# Designing a minibinder for a GIY-YIG nuclease

The target is a GIY-YIG nuclease family protein from Bacteroidota.

Target sequence: MSMSFELSIDVSEFHDFNKQGLIKIQQNPWVRNQWPVVYFIRNEAKAEAYVGESTNAASRIANHLTNPVKASIFNQISIIGCDKFNKSVTLDIESNLIRYISSEGTYKLKNGNDGLIVRNYYQRELYKDLFKEVWKKLIDKKIITKSLKEVENSDLFKYSRPIPR

Starting binder sequence: MTIEERLERALKFYEENDIDWAIDRLYDAIEDYENGEGTKVSKSILSRFLEAIGRSDLPGVSKALSDDASIEDIISVIRQIIRYLKKQQ

Co-folded model of the target and the binder:
Amino acid sequence: MSMSFELSIDVSEFHDFNKQGLIKIQQNPWVRNQWPVVYFIRNEAKAEAYVGESTNAASRIANHLTNPVKASIFNQISIIGCDKFNKSVTLDIESNLIRYISSEGTYKLKNGNDGLIVRNYYQRELYKDLFKEVWKKLIDKKIITKSLKEVENSDLFKYSRPIPR
Amino acid sequence: MTIEERLERALKFYEENDIDWAIDRLYDAIEDYENGEGTKVSKSILSRFLEAIGRSDLPGVSKALSDDASIEDIISVIRQIIRYLKKQQ
């Protein structure tokens, strides 16, 4: 039986990273209900971004907005939600996004990409499918351009794995 | 990511004068604790952070660095570090 509706990833875009934008973000059904989400704060012109996850994304974003310098650096945010998300899932997706986005190359992540080598813990089969859908949505939204296979075949991504001896 | 790793990143941001990002990493650690994730933090990283900000005098530091410190003792100090850093902005 098909499970396609149960894997539906929602990516909501917010193009105002200010107090008015926060009001709209707080109306997002995932954020409003304090559901675990993954969020992606960025500035396309500067090619800078940050990937986070939270069960209280409104509070976290509000904290970022209290610093005028940070508010001037970033200008948009995506909220990534799904009925299947829980804290374990959003932690796993965050980790995979940090590795894949760092290797994909469109953005420089503020998550601390020293070394660029991040080992993922065990990834369950369901989490793998959820991550693939998240990545597909990010491509559909034109946030990134390379497919998972293109990233996995890149020299940068291959360098992020341990070298067998 | 562990709470210890979040503190290490927070310290790195602080040392690079990115105080707001350092605060955000500390909030990451608090949220992980509140959701039952990550139950151990090296006293070494907490001590280094306090030394770097010059606030080893904060209430509860002696208890948080003791051999019998609980995770709650450590989180309490992290909350105080957040308050201090926010006042520095």

All structures and binding changes described here are computed predictions, not experimental observations.

## Mutant 1: Y27K

Once Y27K is made, the predicted interaction with the target is undermined. In the starting design, our first template, Tyr27 of helix 2 lies against the target's Arg60. The mutant has no reliable pose. Lysine removes the ring and brings a positive charge toward arginine, which may explain the loss.

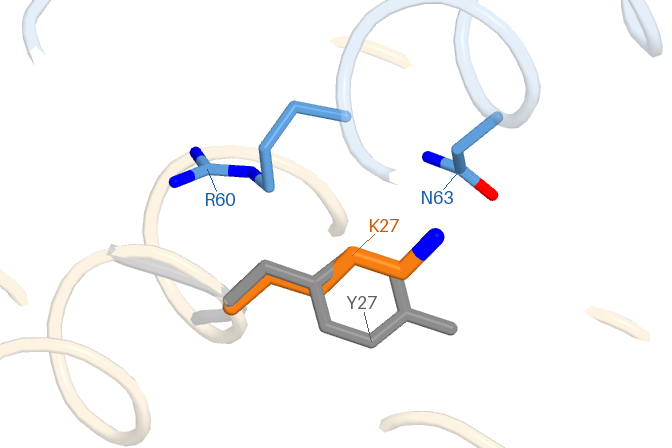
Y27K overlaid on the earlier pose near Arg60 and Asn63, with the old side chain gray, the new one orange and target residues blue. In every panel, a dashed line is a polar contact in that particular model; the text follows the consensus of the predictions, so the two can differ.

## Mutant 2: D28P + E31A + K86R

Bottom line on D28P + E31A + K86R: poorer predicted binding. In the template's helix 2, Asp28 and Glu31 form salt bridges with the target's Arg60, and Glu31 also pairs with its Lys87. Lys86, in binder helix 5, only grazes the target. The model cannot place the mutant with confidence. Lost charges and a helix-distorting proline are plausible causes, but their effects cannot be separated.

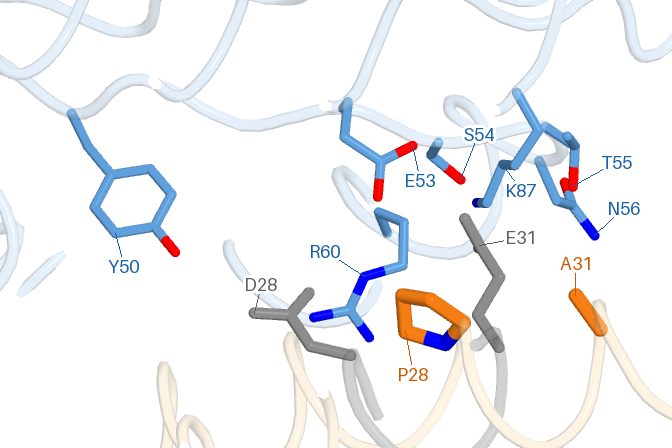
E31A and D28P with target residues including Ser54, Arg60 and Lys87.

## Mutant 3: E31Q

Per the model, E31Q probably lowers affinity for the target, and no dependable pose emerges. Besides its salt bridges, the binder's Glu31 hydrogen-bonds to the target's Ser54 and the backbone of Thr55. Glutamine is similar in size but neutral, so the negative charge appears valuable despite the target's nearby Glu53.

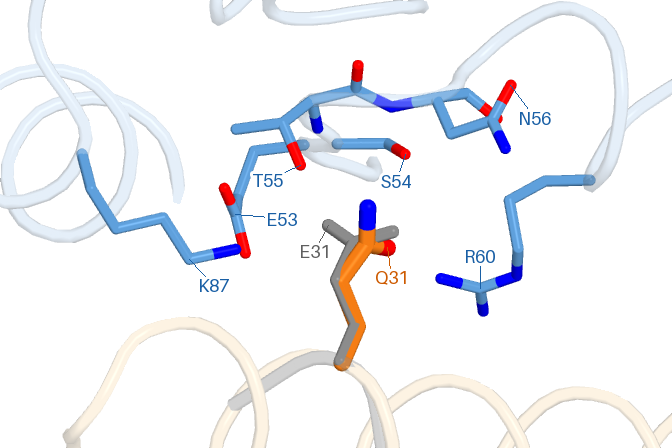
E31Q overlaid on the earlier pose near the target's Ser54, Thr55, Arg60 and Lys87.

## Mutant 4: D18Q + I23K + D32Y

With D18Q + I23K + D32Y in place, the predicted interaction weakens. The template's loop residue Asp18 pairs with the target's Lys110. In helix 2, Asp32 pairs with the target's Lys87, while Ile23 has no lasting contact. The mutant's placement is uncertain. Removing acids that face lysines could be costly, though no single swap can be blamed.

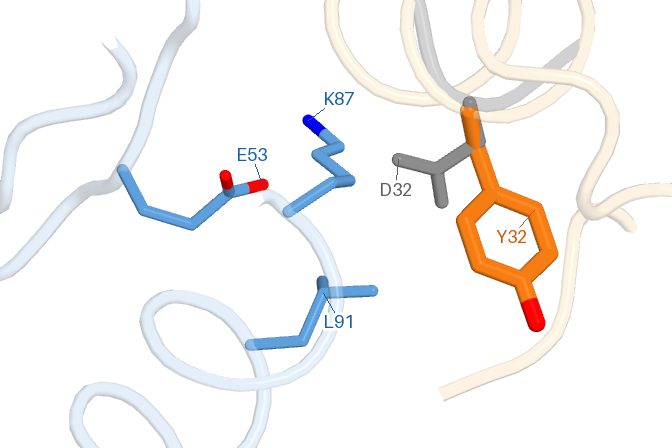
D32Y overlaid on the earlier pose near the target's Glu53, Lys87 and Leu91.

## Mutant 5: W21D

Bottom line on W21D: greatly improved predicted binding. Trp21, in binder helix 2, rests against the target's Tyr50, His64, Lys70, Phe74 and Lys110. Aspartate trades that packing for a salt bridge with Lys70, and the binder shifts.

The binder's Asp20 gains a backbone hydrogen bond with the target's Asn63, and its Asp24 gains a hydrogen bond to Tyr50. Salt bridges are lost from binder Arg6 to target Glu53 and Glu94, and from binder Asp18 to target Lys110. The benefit may therefore come from reseating helix 2 as much as from the new charge. This mutant becomes the template.

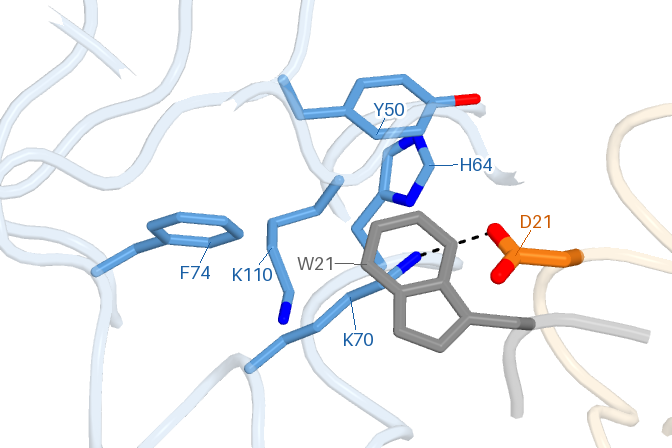
W21D with the target's Tyr50, His64, Lys70, Phe74 and Lys110.

## Mutant 6: D21F

Per the model, D21F probably lowers affinity sharply. Phenylalanine cannot form the salt bridge between the template's Asp21 and the target's Lys70, and no trustworthy pose is found. With the surrounding binder residues as they stand, the acid seems to help hold helix 2 in place.

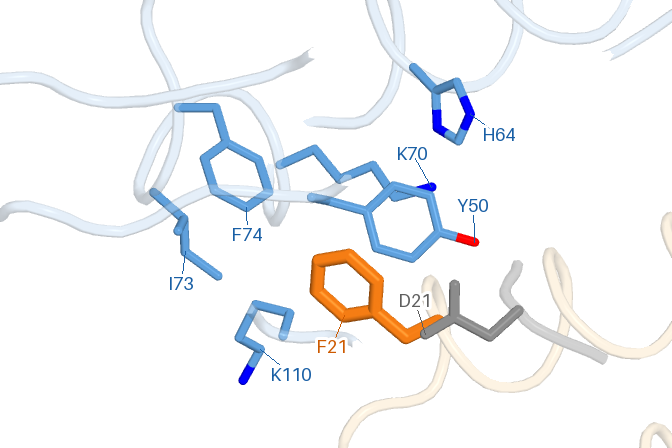
D21F with target residues including Tyr50, His64, Lys70 and Phe74.

## Mutant 7: K12Y

Once K12Y is made, the predicted interaction is severely undermined. Lys12, in helix 1, has no persistent target contact in this template, and tyrosine merely brushes the target's Asn113. Elsewhere, the binder's Glu31 loses its hydrogen bond to the target's Thr55. These small changes do not readily explain so large a drop.

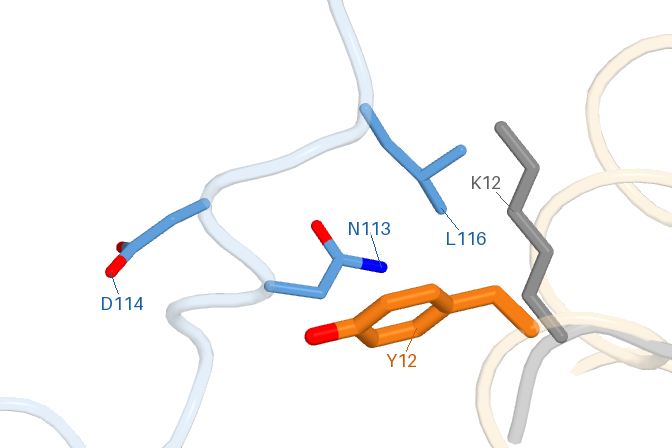
K12Y with the target's Asn113, Asp114 and Leu116.

## Mutant 8: R25Y + D28S

Bottom line on R25Y + D28S: much poorer predicted binding. In the template's helix 2, Arg25 hydrogen-bonds to the target's Tyr50 but sits near the like-charged Arg60. The binder's Asp28 pairs with Arg60 but lies near the target's Glu53. Neutral residues should relieve the repulsions, but they also sacrifice the salt bridge, and the mutant has no reliable pose.

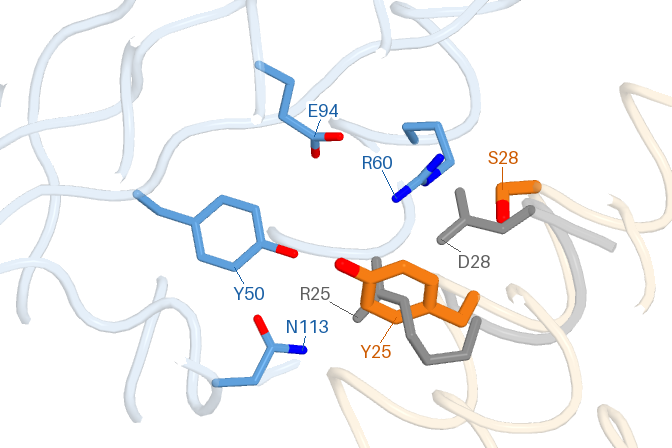
R25Y and D28S with the target's Tyr50, Arg60, Glu94 and Asn113.

## Mutant 9: R9W + N35H

Per the model, R9W + N35H probably boosts affinity for the target. In binder helix 1, Arg9 touches the target's Leu116, whereas Trp9 lies against Asn113 and Asp114. In helix 2, His35 keeps Asn35's contact with the target's Lys87 and also reaches Thr55. The binder's Glu37 now meets the target's Ser88. Broader packing by the rings may account for the gain, though neither swap is tested alone. Both enter the template.

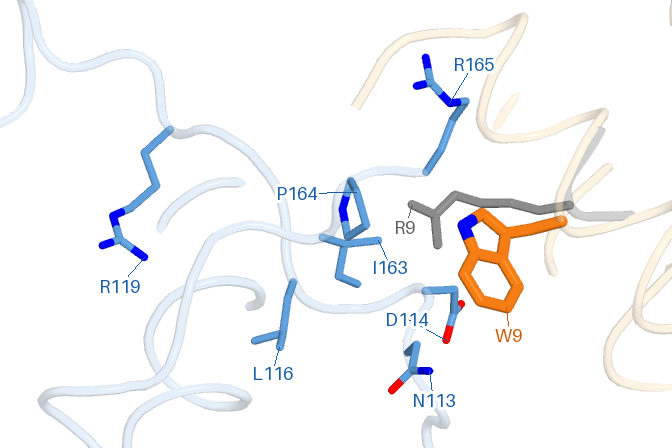
R9W with target residues including Asn113, Asp114 and Leu116.

## Mutant 10: M1I + R6S

After M1I + R6S, the predicted interaction is far weaker. The binder's terminal Met1 touches the target's Asp114 and Ile117, but Ile1 lies against Lys87 and Leu91. In helix 1, Arg6 skims the target's Leu91, while Ser6 has no lasting contact.

The binder moves: its Asp20 loses hydrogen bonds with the target's Asn63 and Asn67, and its Asp21 parts from Lys70. The cost may thus arise well away from the swaps.

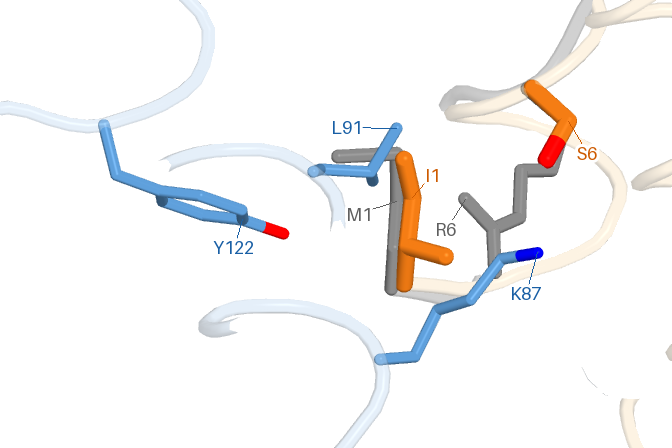
M1I and R6S, with the old binder overlaid on the new pose, near the target's Lys87, Leu91 and Tyr122.

## Mutant 11: E5D + D21F

Bottom line on E5D + D21F: much poorer predicted binding. In binder helix 1, Glu5 grazes the target's Arg165, whereas Asp5 pairs with Arg119. Phe21 gives up the Lys70 salt bridge and occupies the target patch once covered by Trp21.

The pose changes, letting binder Arg6 pair with target Glu53 and Glu94, and binder Asp18 with Lys70. However, the binder's Asp20 and Ile23 lose their hold on the target's Asn63. New salt bridges need not mean a better interface.

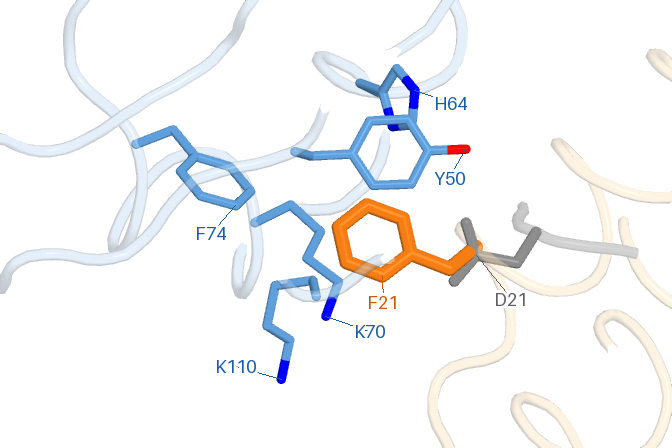
D21F with the target's Tyr50, His64, Lys70, Phe74 and Lys110.

## Mutant 12: R25Y

Per the model, R25Y probably reduces affinity by a wide margin, with no dependable pose. In this template, Arg25 forms a salt bridge with the target's Asp114 as well as hydrogen-bonding to its Tyr50. In the present arrangement, those links seem to outweigh repulsion from the target's Arg60.

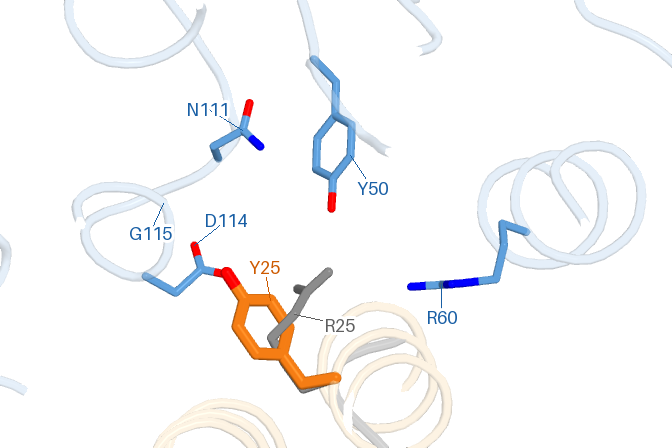
R25Y overlaid on the earlier pose near the target's Tyr50, Arg60 and Asp114.

## Mutant 13: D21F

Once D21F is made in the current template, the predicted interaction is heavily undermined. Phe21 packs against the target's Tyr50, His64, Lys70, Phe74 and Lys110, and the binder shifts. Its Arg6 reaches the target's Glu53 and Glu94 but also approaches the like-charged Lys87. By itself, the ring apparently cannot repay the lost Lys70 salt bridge and the lost contacts of binder Asp20 and Ile23 with target Asn63.

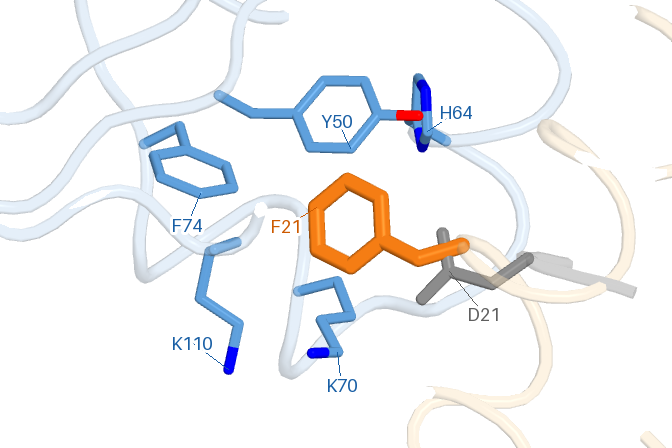
D21F among the target's Tyr50, His64, Lys70, Phe74 and Lys110.

## Mutant 14: E15K + D21F + D68G

Bottom line on E15K + D21F + D68G: far poorer predicted binding, and an uncertain pose. Neither Glu15 in binder helix 1 nor Asp68 in a binder loop contacts the target consistently. D21F alone is enough for a large predicted loss, and the added swaps do not rescue it.

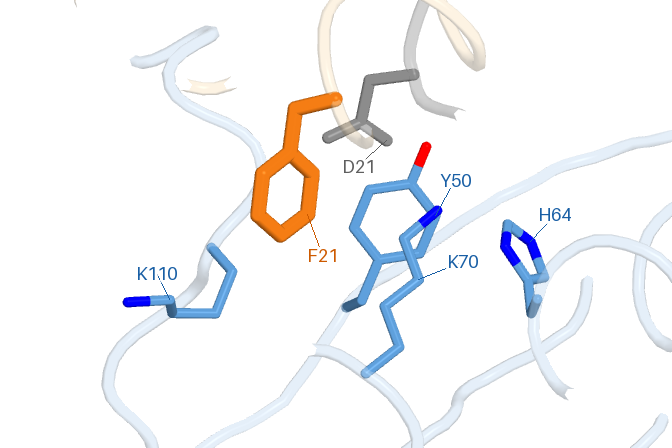
D21F with the target's Tyr50, His64, Lys70 and Lys110.

## Mutant 15: W9N + D28Y + E31Y

Per the model, W9N + D28Y + E31Y probably lowers affinity steeply, and the binder cannot be placed reliably. The swaps remove the Trp9 ring from the target's Asn113 and Asp114 and replace the acids facing its Arg60 with bulky, neutral groups. The result fits the earlier loss on neutralizing binder Glu31, although any of the swaps could contribute.

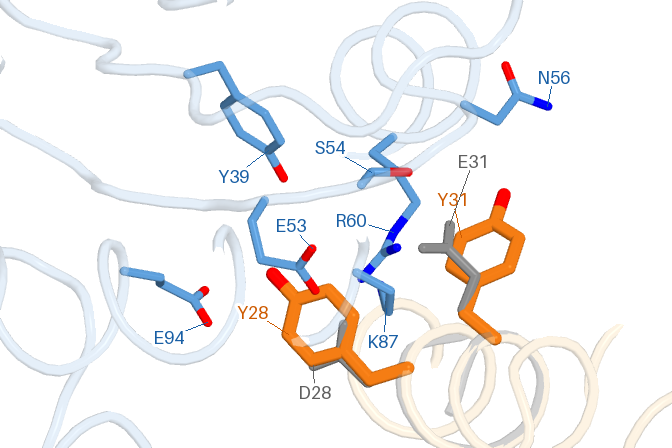
E31Y and D28Y overlaid on the earlier pose near the target's Glu53, Ser54, Arg60 and Lys87.

## Mutant 16: D21F + R25Y + D28S

Once D21F + R25Y + D28S is introduced, the predicted interaction is strengthened, and this mutant becomes the template. Phe21 exchanges the Lys70 salt bridge for packing on the target's Tyr50, His64, Lys70, Phe74 and Lys110. Tyr25 gives up Arg25's pairing with the target's Asp114, but packs against Tyr50 and Asn111 and hydrogen-bonds to the latter. Ser28 holds the target's Arg60 through a hydrogen bond instead of a salt bridge.

As the pose adjusts, binder Arg6 pairs with target Glu53 and Glu94, and binder Glu8 with target Arg119. The binder's Asp20 and Ile23 stay on the target's Asn63, which they leave with D21F alone.

D21F and R25Y each fare badly alone, as does R25Y + D28S in an earlier template, so the gain appears cooperative. Positions 21, 25 and 28 line one helix face, and changing them together may let both rings settle around the target's Tyr50 while easing charge repulsion.

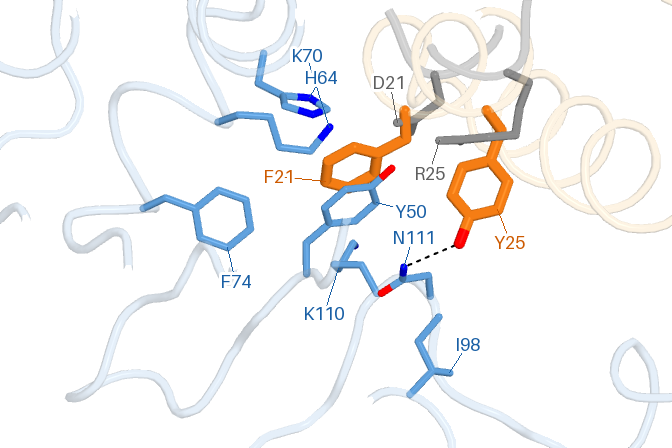
D21F and R25Y with target residues including Tyr50, His64, Phe74 and Asn111.

## Mutant 17: D20E + Y25T + S28E

Bottom line on D20E + Y25T + S28E: much poorer predicted binding, with no trustworthy pose. The template's Asp20, in helix 2, hydrogen-bonds with the target's Asn63, His64 and Asn67 and pairs with Lys70. The longer glutamate may fit this network badly. Threonine also removes the binder's Tyr25 ring, and Glu28 may crowd the target's Arg60. The individual costs remain unknown.

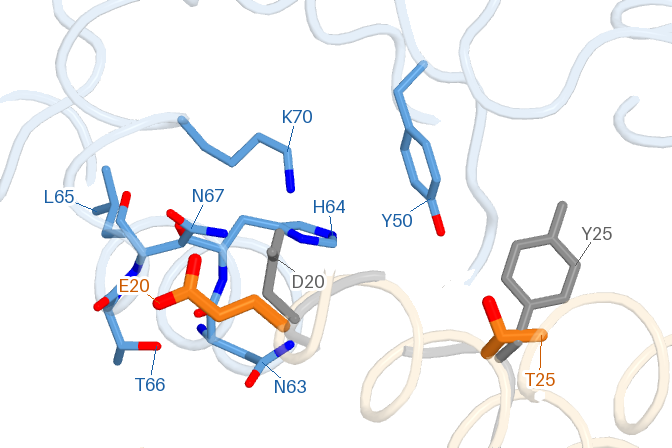
D20E and Y25T overlaid on the earlier pose near the target's Tyr50, Asn63, His64, Asn67 and Lys70.

## Mutant 18: D24P

Per the model, D24P probably causes a large fall in affinity, leaving the pose unresolved. The binder's Asp24 hydrogen-bonds to the target's Tyr39 and Tyr50, pairs with Arg60 and rests against His64. Proline lacks the carboxylate and has no backbone amide hydrogen, so it may both dismantle these bonds and distort helix 2.

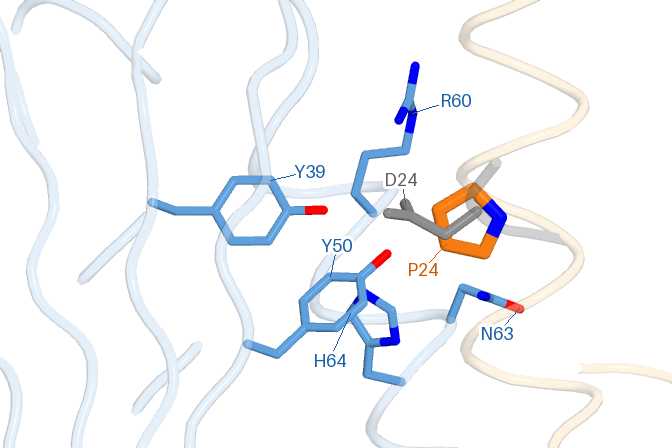
D24P overlaid on the earlier pose near the target's Tyr39, Tyr50, Arg60 and His64.

## The final design

Mutant 16 is the best design overall. It carries R9W + W21F + R25Y + D28S + N35H relative to the start, has a confidently modelled interface and is predicted to bind far better.

Final binder sequence: MTIEERLEWALKFYEENDIDFAIDYLYSAIEDYEHGEGTKVSKSILSRFLEAIGRSDLPGVSKALSDDASIEDIISVIRQIIRYLKKQQ

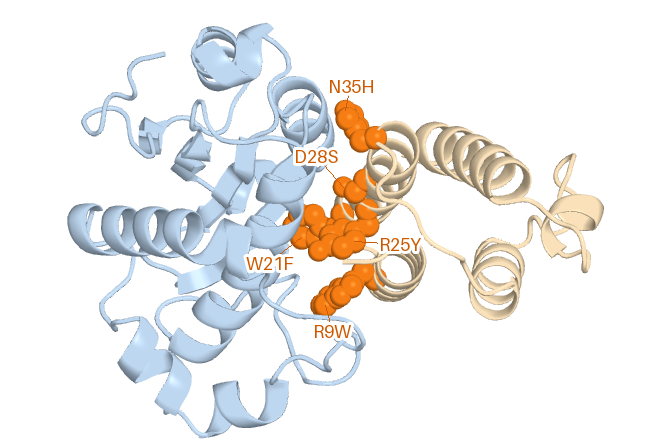
The final complex, with the target pale blue, the binder pale orange and side chains that differ from the start as orange spheres.

## What this target wants from a binder

The predictions favor an interface carried by binder helix 2, with acids facing the target's basic and polar groups. Asp20 engages the target's Asn63, His64, Asn67 and Lys70; Asp24 its Tyr39, Tyr50 and Arg60; and Glu31 its Ser54, Thr55, Arg60 and Lys87. The binder's Tyr27 adds a ring against Arg60, and its Asp32 an acid beside Lys87.

Binder positions 21, 25 and 28 are best chosen as a set. Alongside Arg25 and Asp28, aspartate is favored at 21, but Phe21, Tyr25 and a small, polar Ser28 together do better still. At the edges, the model favors Trp9 and His35 as a pair, and in the final pose the binder's Arg6 and Glu8 meet opposite charges on the target.

The predictions argue against proline within helix 2, neutralizing binder Glu31, lysine at 27, tyrosine at 12, and introducing either Phe21 or Tyr25 without its partners.